Mutating a minibinder against a Histoplasma FAS1 domain-containing protein

The target is a FAS1 domain-containing protein from Histoplasma, and the sequence shown may be just one domain of it.

Target sequence: MGDNNDRPQGEGNDPDEKVQSLLYISDILSKTREVNIFSSLTRDIEAVSTRFNNGTENSIVLAPLNSAIHGLPRKPWEDPADYRDFGEAAYTSKEGEARAEKNLKHFVEAHIVPMCPWPSQETVKTVGGRAIYWKKEDDGKVYIYPDKIEVLKIMTQASNGEVWILNRVINYL

Starting binder sequence: GVEEIAELYRKAPESEEAFVRRDRELSRFLREEPLSELERLYRRFEEVGQEDEDIRISAFFLIERWEFRKSQ

Backbone model:
């Protein structure tokens, strides 16, 4: 029991801190430049934005780096299945615009774990429905499975949960 | 102006309200300013981005998303 600290070392850990943070997840996301894209996307979805700026629900937010989102082969509002179903005009109408917004919401929600704390190796479903678990490996790094996505760090604890920085996006397709 | 927008992006926002205001100011600029000013802004983001690529990537992502929504 006492020898297991599997979580990555994070910015702003307060040793022996007994005072709960007054920050919300929304504050941490807003101040974390390396995830500004994801932060902006979460603000565009009212239910998500409200959840992150509210003390009544706990979350772990798996925030991918700007570079991880930039490196995607398609924009987060695009889904290859839409091109197969609707052709080149998949996103060029009002229906297409709504489809893109739905895809973007799905992208964001794939990165939200609706609990905190989240025990090691316990499989959870994200709000977007993805089944994932995390594990600290022998190299000392923490990975999210099944895609073995590295957790680069955990930011300062918020009153409504945590923000974990990822080197890649969660599989949202 | 261009320098004011660029400076908002260079500084890490100190609050959620500052973050929201920064992105709203960019959106307003994109909507209201002539092409010559947009081109100045894009060049300025490239220059600032040489110091911090996250600024460039995130600003241009927001611009691309704004353009996508405008094109409907």
């Amino acid at each position: 029991m006492g020898d297991n600290n599997d979580r990555p070392q994070g910015e702003g850990n307060d040793p022996d801190e007994k005072v709960q943070s007054l920050l919300y997840i929304s504050d941490i996301l807003s101040k974390t430049r390396e995830v500004n894209i994801f932060s902006s996307l979460t603000r565009d979805i009212e239910a998500v934005s409200t959840r992150f700026n509210n003390g009544t629900e706990n979350s772990i937010v798996l925030a991918p780096l700007n570079s991880a989102i930039h490196g995607l082969p398609r924009k987060p509002w695009e889904d290859p299945a839409d091109y197969r179903d609707f052709g080149e005009a998949a996103y060029t109408s009002k229906e297409g615009e709504a489809r893109a917004e739905k895809n973007l919401k799905h992208f964001v929600e794939a990165h939200i774990v609706p609990m905190c704390p989240w025990p090691s190796q316990e499989t959870v479903k994200t709000v977007g429905g993805r089944a994932i678990y995390w594990k600290k490996e022998d190299d000392g790094k923490v990975y999210i499975y099944p895609d073995k996505i590295e957790v680069l760090k955990i930011m300062t604890q918020a009153s409504n949960g945590e923000v974990w920085i990822l080197n890649r996006v969660i599989n949202y397709l | 102006g261009v320098e004011e927008i660029a400076e908002l992006y260079r500084k890490a926002p100190e609050s959620e309200e500052a973050f929201v205001r920064r992105d709203r100011e960019l959106s307003r600029f994109l909507r209201e300013e002539p092409l010559s000013e947009l081109e100045r802004l894009y060049r300025r983001f490239e220059e600032v981005g040489q110091e911090d690529e996250d600024i460039r990537i995130s600003a241009f992502f927001l611009i691309e998303r704004w353009e996508f929504r405008k094109s409907q």

All structures and binding changes described here are computed predictions, not experimental observations.

Trial 1 makes the mutation D54Q in the binder's fourth helix. Predicted binding is greatly reduced. The original aspartate lies against the target's R33 and E34 and hydrogen bonds to its N66. Glutamine is longer and uncharged, so it may fit that hydrogen bond poorly while giving up a negative charge near an arginine. The variant cannot be placed reliably on the target, which leaves this explanation tentative. The starting design remains the baseline.

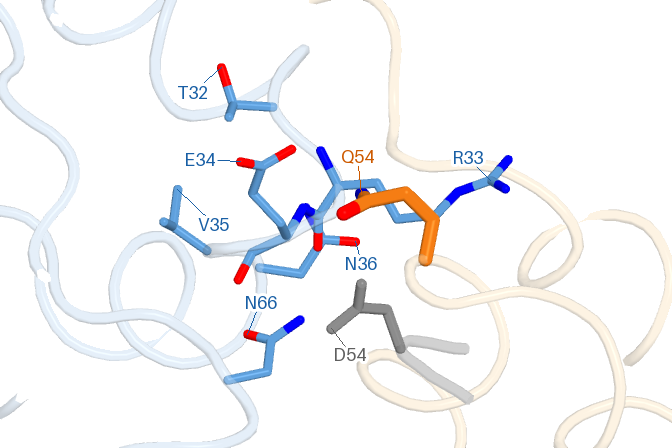
D54Q overlaid on the earlier pose, with the old side chain in gray, the new one in orange and target residues, including R33, E34 and N66, in blue. These views use one predicted model apiece and draw its polar contacts as dashes; a bond that most other predictions lack is treated as absent in the text.

Trial 2 combines F19M in the second helix with E64K in the fourth. The result is expected to be a much weaker binder, and both are dropped. Binder F19 rests on the target's S30, N36, S39, S40 and R43, while binder E64 forms a salt bridge with target K75. Methionine replaces a flat ring with a flexible chain, and lysine turns an attractive charge pair into a potentially repulsive one. Either could be responsible, and no dependable pose emerges.

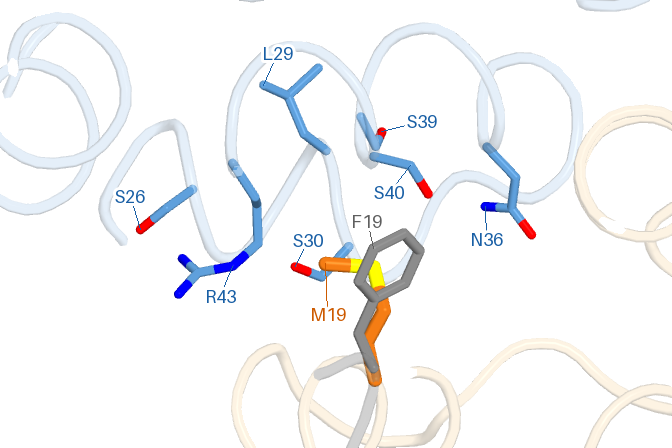
F19M superimposed on the earlier pose, near target S30, N36, S39, S40 and R43.

Trial 3 pairs Y9A and E14N in the first helix. This variant comes out far behind in the prediction and is set aside. Binder Y9 only grazes target R33, as binder E14 does target K31, and the variant's position on the target is uncertain. Such faint contacts do not explain the loss. Removing a large ring or a charge might unsettle the binder's own structure, but the two effects cannot be separated.

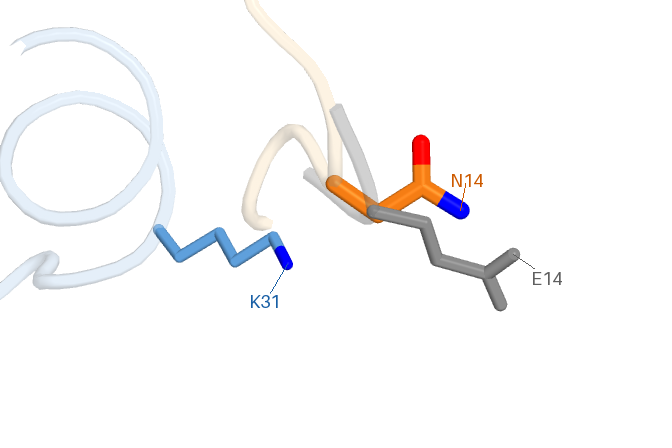
E14N beside the target's K31.

Trial 4 tests P13N, also in the first helix. Predicted binding is improved. Proline just brushes the target's S30 and K31, whereas asparagine lies against K31 and R33 and hydrogen bonds to R33, N36 and the backbone of S30. Binder R22 also switches its hydrogen bond from target N36 to S40. An amide can both donate and accept hydrogen bonds, which plausibly suits this polar patch. The N13 design becomes the baseline.

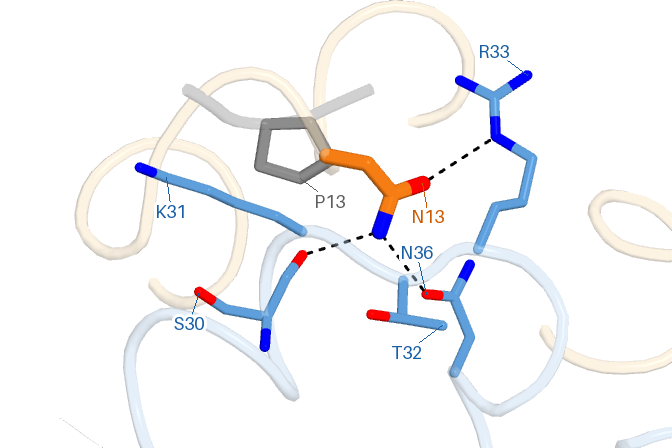
P13N among target S30, K31, T32, R33 and N36.

Trial 5 introduces E16R in the second helix and D52V in the loop before the fourth. Together they are expected to hurt binding severely, so the baseline is unchanged. Binder E16 hydrogen bonds to target S26 and forms a salt bridge with R43, although it also sits near the like-charged D27. Binder D52 pairs with target R33. The mutations remove acidic partners for both arginines, a likely cost, but the variant has no trustworthy pose and neither can be blamed alone.

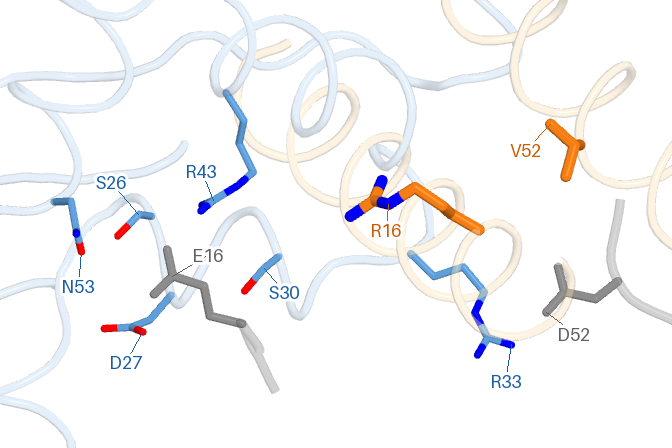
E16R and D52V overlaid on the earlier pose, with target S26, D27, R33 and R43.

Trial 6 combines the reversion N13P with R65Y in the fourth helix. The pair comes out ahead in the prediction. Proline gives up the asparagine's hydrogen bonds and simply rests on target R33. At binder position 65, arginine had touched target W77 and formed salt bridges with D44 and E101. Tyrosine fits against L41, D44, W77 and L104 and hydrogen bonds to D44. The pose also shifts, bringing binder E16 and F19 onto target K31.

Because the reversion restores the original proline, this design differs from the start only by R65Y, and it outperforms a design that had already beaten the start. That points to a benefit from tyrosine, whose ring probably suits the hydrophobic patch while its hydroxyl suits the neighboring aspartate. The design with P13 and Y65 is the new baseline.

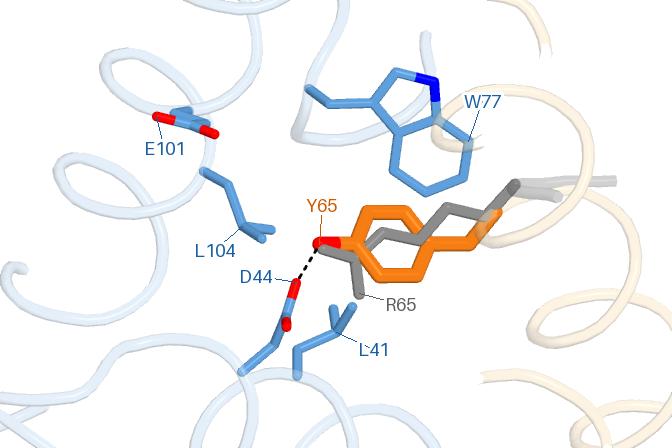
R65Y with target L41, D44, W77, E101 and L104.

Trial 7 makes I5V in the first helix. Predicted binding is sharply reduced, and isoleucine stays. Neither side chain has a lasting contact with the target, yet binder F19 loses its hold on target K31 and R33, and binder E16 moves from K31 toward S26 and the like-charged D27. Removing a single carbon may alter how the binder's helices pack together, although the contacts offer no direct explanation.

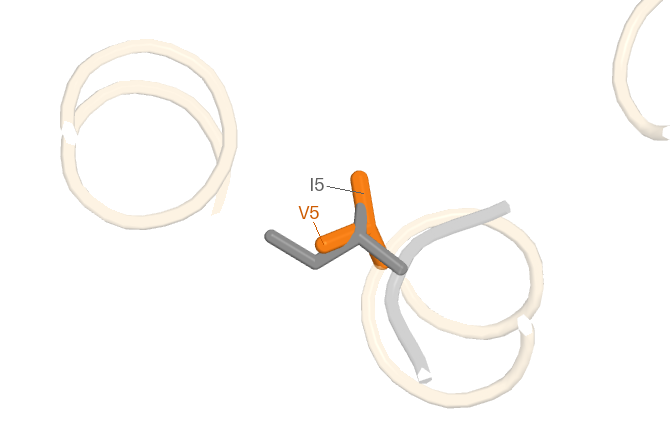
I5V, with no target residue near enough to show.

Trial 8 reverses a charge in the second helix with R21E. It is expected to be a far weaker binder and is not kept. Neither residue engages the target steadily. Elsewhere, binder F19 loses target N36, binder D54 loses its hydrogen bond to N66, and binder F61 leaves K75. The effect appears indirect, perhaps acting through the binder's internal charge pairs or its overall charge.

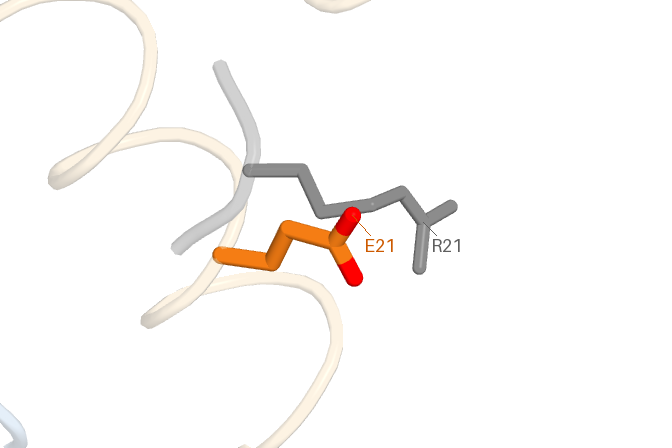
R21E, with no target residue in close range.

Trial 9 places I57N in the fourth helix. The mutation is expected to hurt binding badly, so I57 is retained. Asparagine touches the same target residues as isoleucine, N66 and H70, but the pose moves and binder F19 comes away from target K31 and R33. A branched hydrophobic side chain may seat this helix better than a polar amide, which gains no hydrogen bond to the target here. Having the same neighbors does not guarantee an equally good fit.

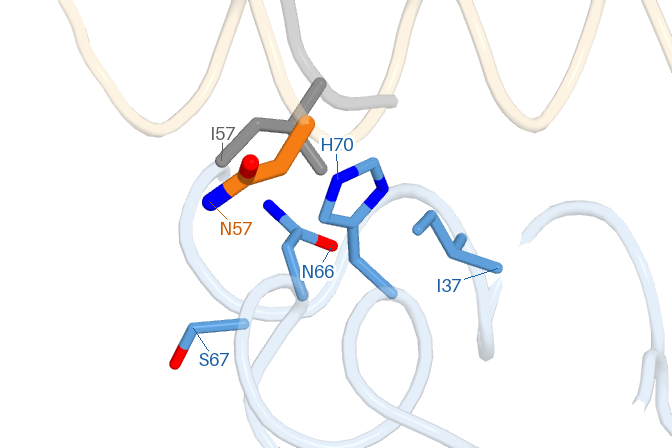
I57N near target I37, N66, S67 and H70.

Trial 10 shortens a side chain in the second helix with F19A. It falls far behind the baseline in the prediction and is discarded. Phenylalanine spreads over the target's K31, R33 and N36, while alanine only skims S30 and R43. Binder E16 and V20 also lose K31, and binder D23 loses its hydrogen bond to N36. The ring likely anchors this helix by covering the hydrocarbon stems of the target's lysine and arginine, which a methyl group cannot do.

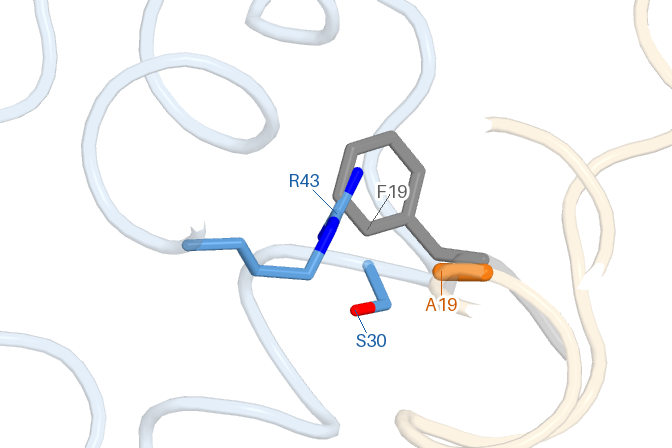
F19A with target S30 and R43, the old binder superimposed on the new pose.

Trial 11 applies E16A and D23Y, both in the second helix. Predicted binding is heavily reduced, and neither is carried forward. Binder E16 had rested on target K31, and binder D23 had a hydrogen bond to N36 and a salt bridge with R43. Neither replacement holds a contact, and binder F19 loses its partners as well. Binder E37 now pairs with target R43, but binder R44 approaches the like-charged R33. Losing acids along this basic surface may displace the helix, though each mutation's share is unknown.

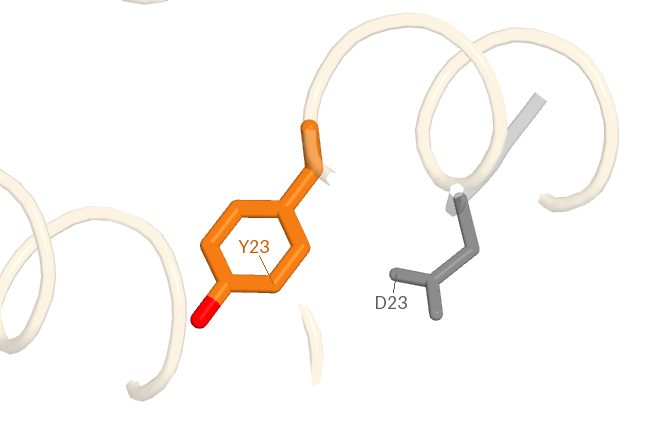
D23Y, with the old binder superimposed on the new pose and no target residue close enough to show.

Trial 12 tries Y65E. This is expected to be a much weaker binder, so tyrosine stays. The ring had covered the target's L41, W77 and L104, with its hydroxyl bonded to D44. Glutamate would put a negative charge beside that aspartate and against a hydrophobic surface. Both are plausible penalties, though the variant yields no reliable pose in which to check them.

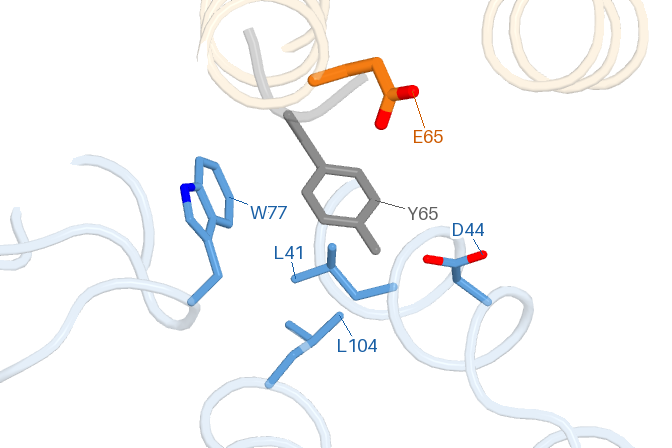
Y65E overlaid on the earlier pose, with target L41, D44, W77 and L104.

Trial 13 makes R22Y in the second helix. The mutation is expected to help. In the current pose, neither arginine nor tyrosine keeps a contact with the target. The changes lie elsewhere: binder D54 settles against target R33, and binder F61 trades P76 for H70. These small adjustments do not clearly explain the gain, which might come from the binder's internal packing or from removing a positive charge. Y22 joins Y65 in the baseline.

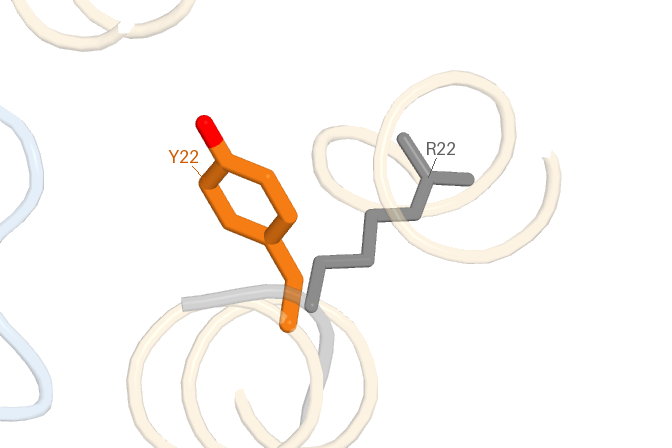
R22Y, with no target residue near enough to appear.

Trial 14 tests Y65E again, now alongside Y22. Predicted binding is once more greatly reduced, and the baseline holds. The variant gives up the tyrosine that contacts target L41, D44, W77 and L104, and it again cannot be positioned with confidence. The same result in both backgrounds supports the inference that an acid is poorly suited to this site.

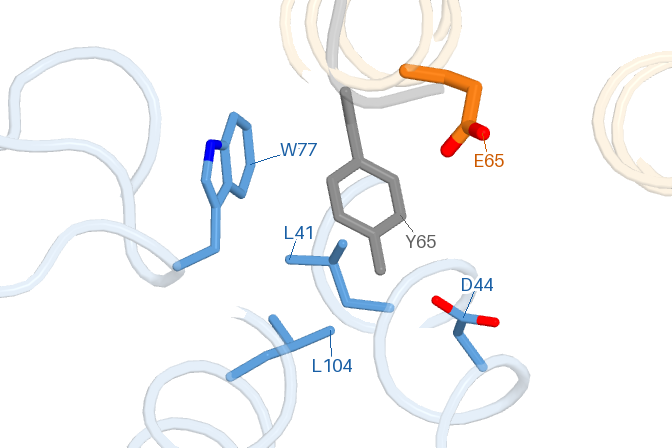
Y65E superimposed on the earlier pose, beside target L41, D44, W77 and L104.

Trial 15 enlarges a ring with F19W. Predicted binding is essentially unchanged. Tryptophan keeps the contacts with target K31, R33 and N36 and adds a hydrogen bond to the backbone of S30. Meanwhile, binder D54 stops packing against target R33, S58 loses I37, and F61 exchanges H70 for P76. The site seems to accept either large aromatic residue, with the extra hydrogen bond bringing no net benefit. The baseline keeps F19.

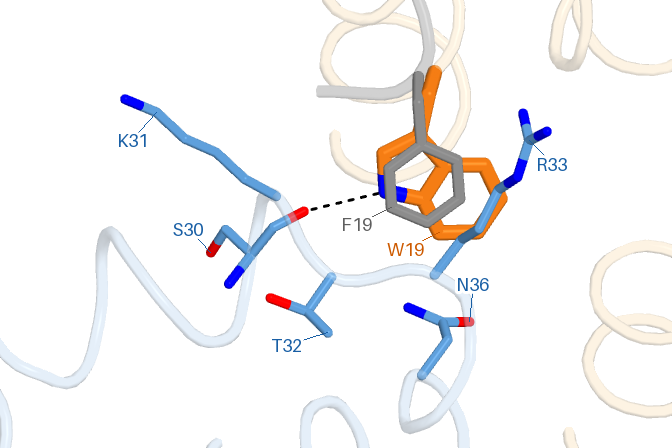
F19W among target S30, K31, T32, R33 and N36.

Trial 16 makes W66V in the fourth helix. The variant comes out behind in the prediction and is rejected. Tryptophan leans on target D44, whereas the smaller valine makes no lasting contact. Binder F61 also loses target H70 and K75, despite new contacts for binder F68 with Y91 and R69 with E101. The large ring may both fill this edge of the interface and support the helix around it.

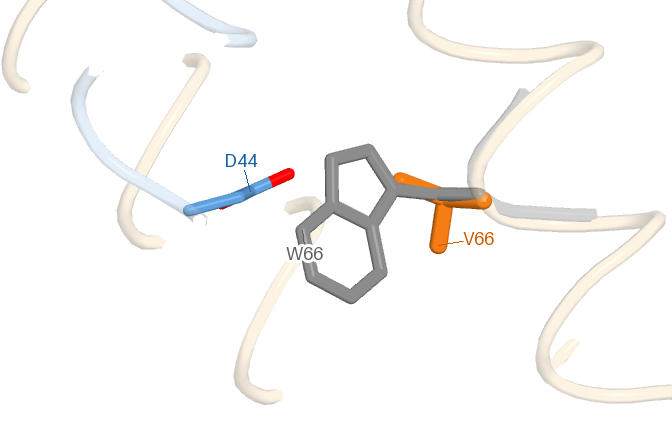
W66V next to the target's D44.

Trial 17 changes the binder's terminal residue with Q72G. The prediction puts it about level with the baseline. Glutamine rests on target E97, which glycine hardly reaches, and the binder's F61 and F68 adjust their contacts a little. This peripheral contact seems to contribute little, as is common at a flexible chain end. Q72 is retained.

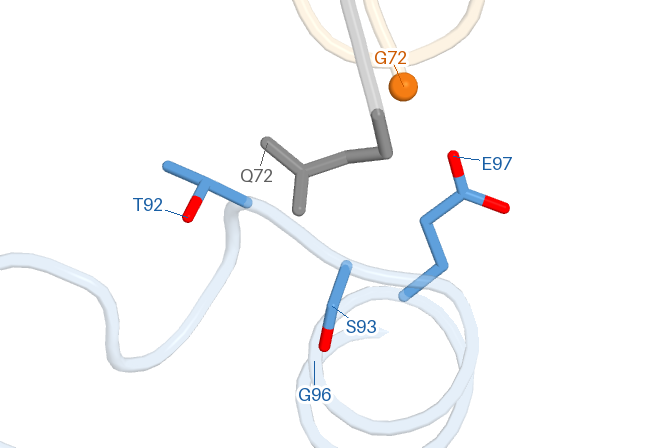
Q72G near target S93, G96 and E97.

Trial 18 tests Y65N. Predicted binding is about the same, so the baseline keeps tyrosine. Asparagine still touches target W77 but loses L41, D44 and L104. Binder R69 gives up its salt bridge with D44 and takes over the contact with L104, which may partly compensate. A ring is therefore not essential in this background. Since neutral asparagine is tolerated and glutamate is not, negative charge is a likelier cause of the earlier losses than the missing ring.

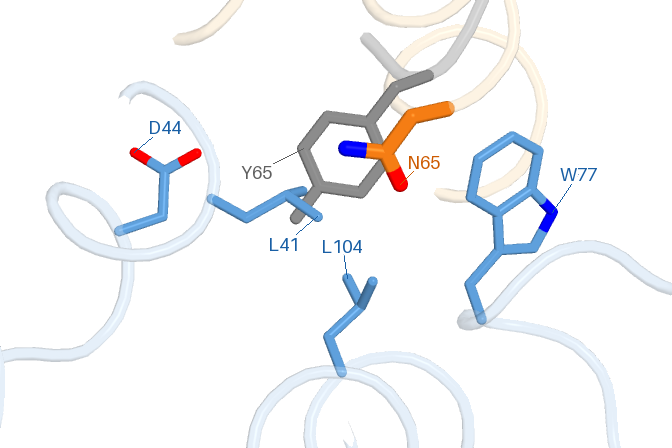
Y65N with target L41, D44, W77 and L104.

The best design overall is the one from trial 13, which differs from the start by R22Y and R65Y. It is expected to be a much stronger binder than the starting design, and its interface is modelled with confidence.

Final binder sequence: GVEEIAELYRKAPESEEAFVRYDRELSRFLREEPLSELERLYRRFEEVGQEDEDIRISAFFLIEYWEFRKSQ

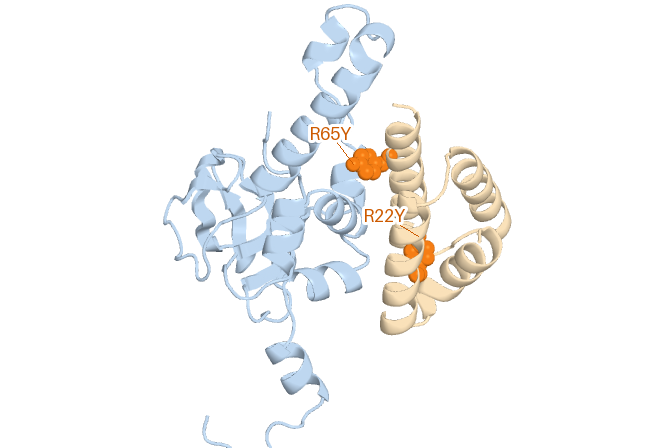
The whole final complex, with the target in pale blue, the binder in pale orange and the side chains changed from the start as orange spheres.

For this target, the predictions favor an interface carried by the binder's second and fourth helices. On the second, they favor a large aromatic residue at position 19, either phenylalanine or tryptophan, over the target's K31, R33 and N36. On the fourth, they favor hydrophobic I57 against target H70, bulky W66 beside D44, and a neutral residue at position 65, where tyrosine covers L41, W77 and L104 and asparagine does about as well. Binder F61 and F68 add aromatic packing around target W77, although neither was mutated.

Around these contacts, the predictions favor keeping the binder's acids near the target's basic residues: E16 by K31, D23 by R43, D52 and D54 by R33, and E64 by K75. Only D54 was changed on its own, so the evidence for the others is less direct. Binder position 72 appears forgiving. The changes to avoid are an acid at binder position 65, a small side chain at 19 or 66, and a polar amide in place of I57 or D54. Positions with no direct contact also deserve care, since the predictions favor isoleucine at 5, arginine at 21 and tyrosine at 22 over the alternatives tried.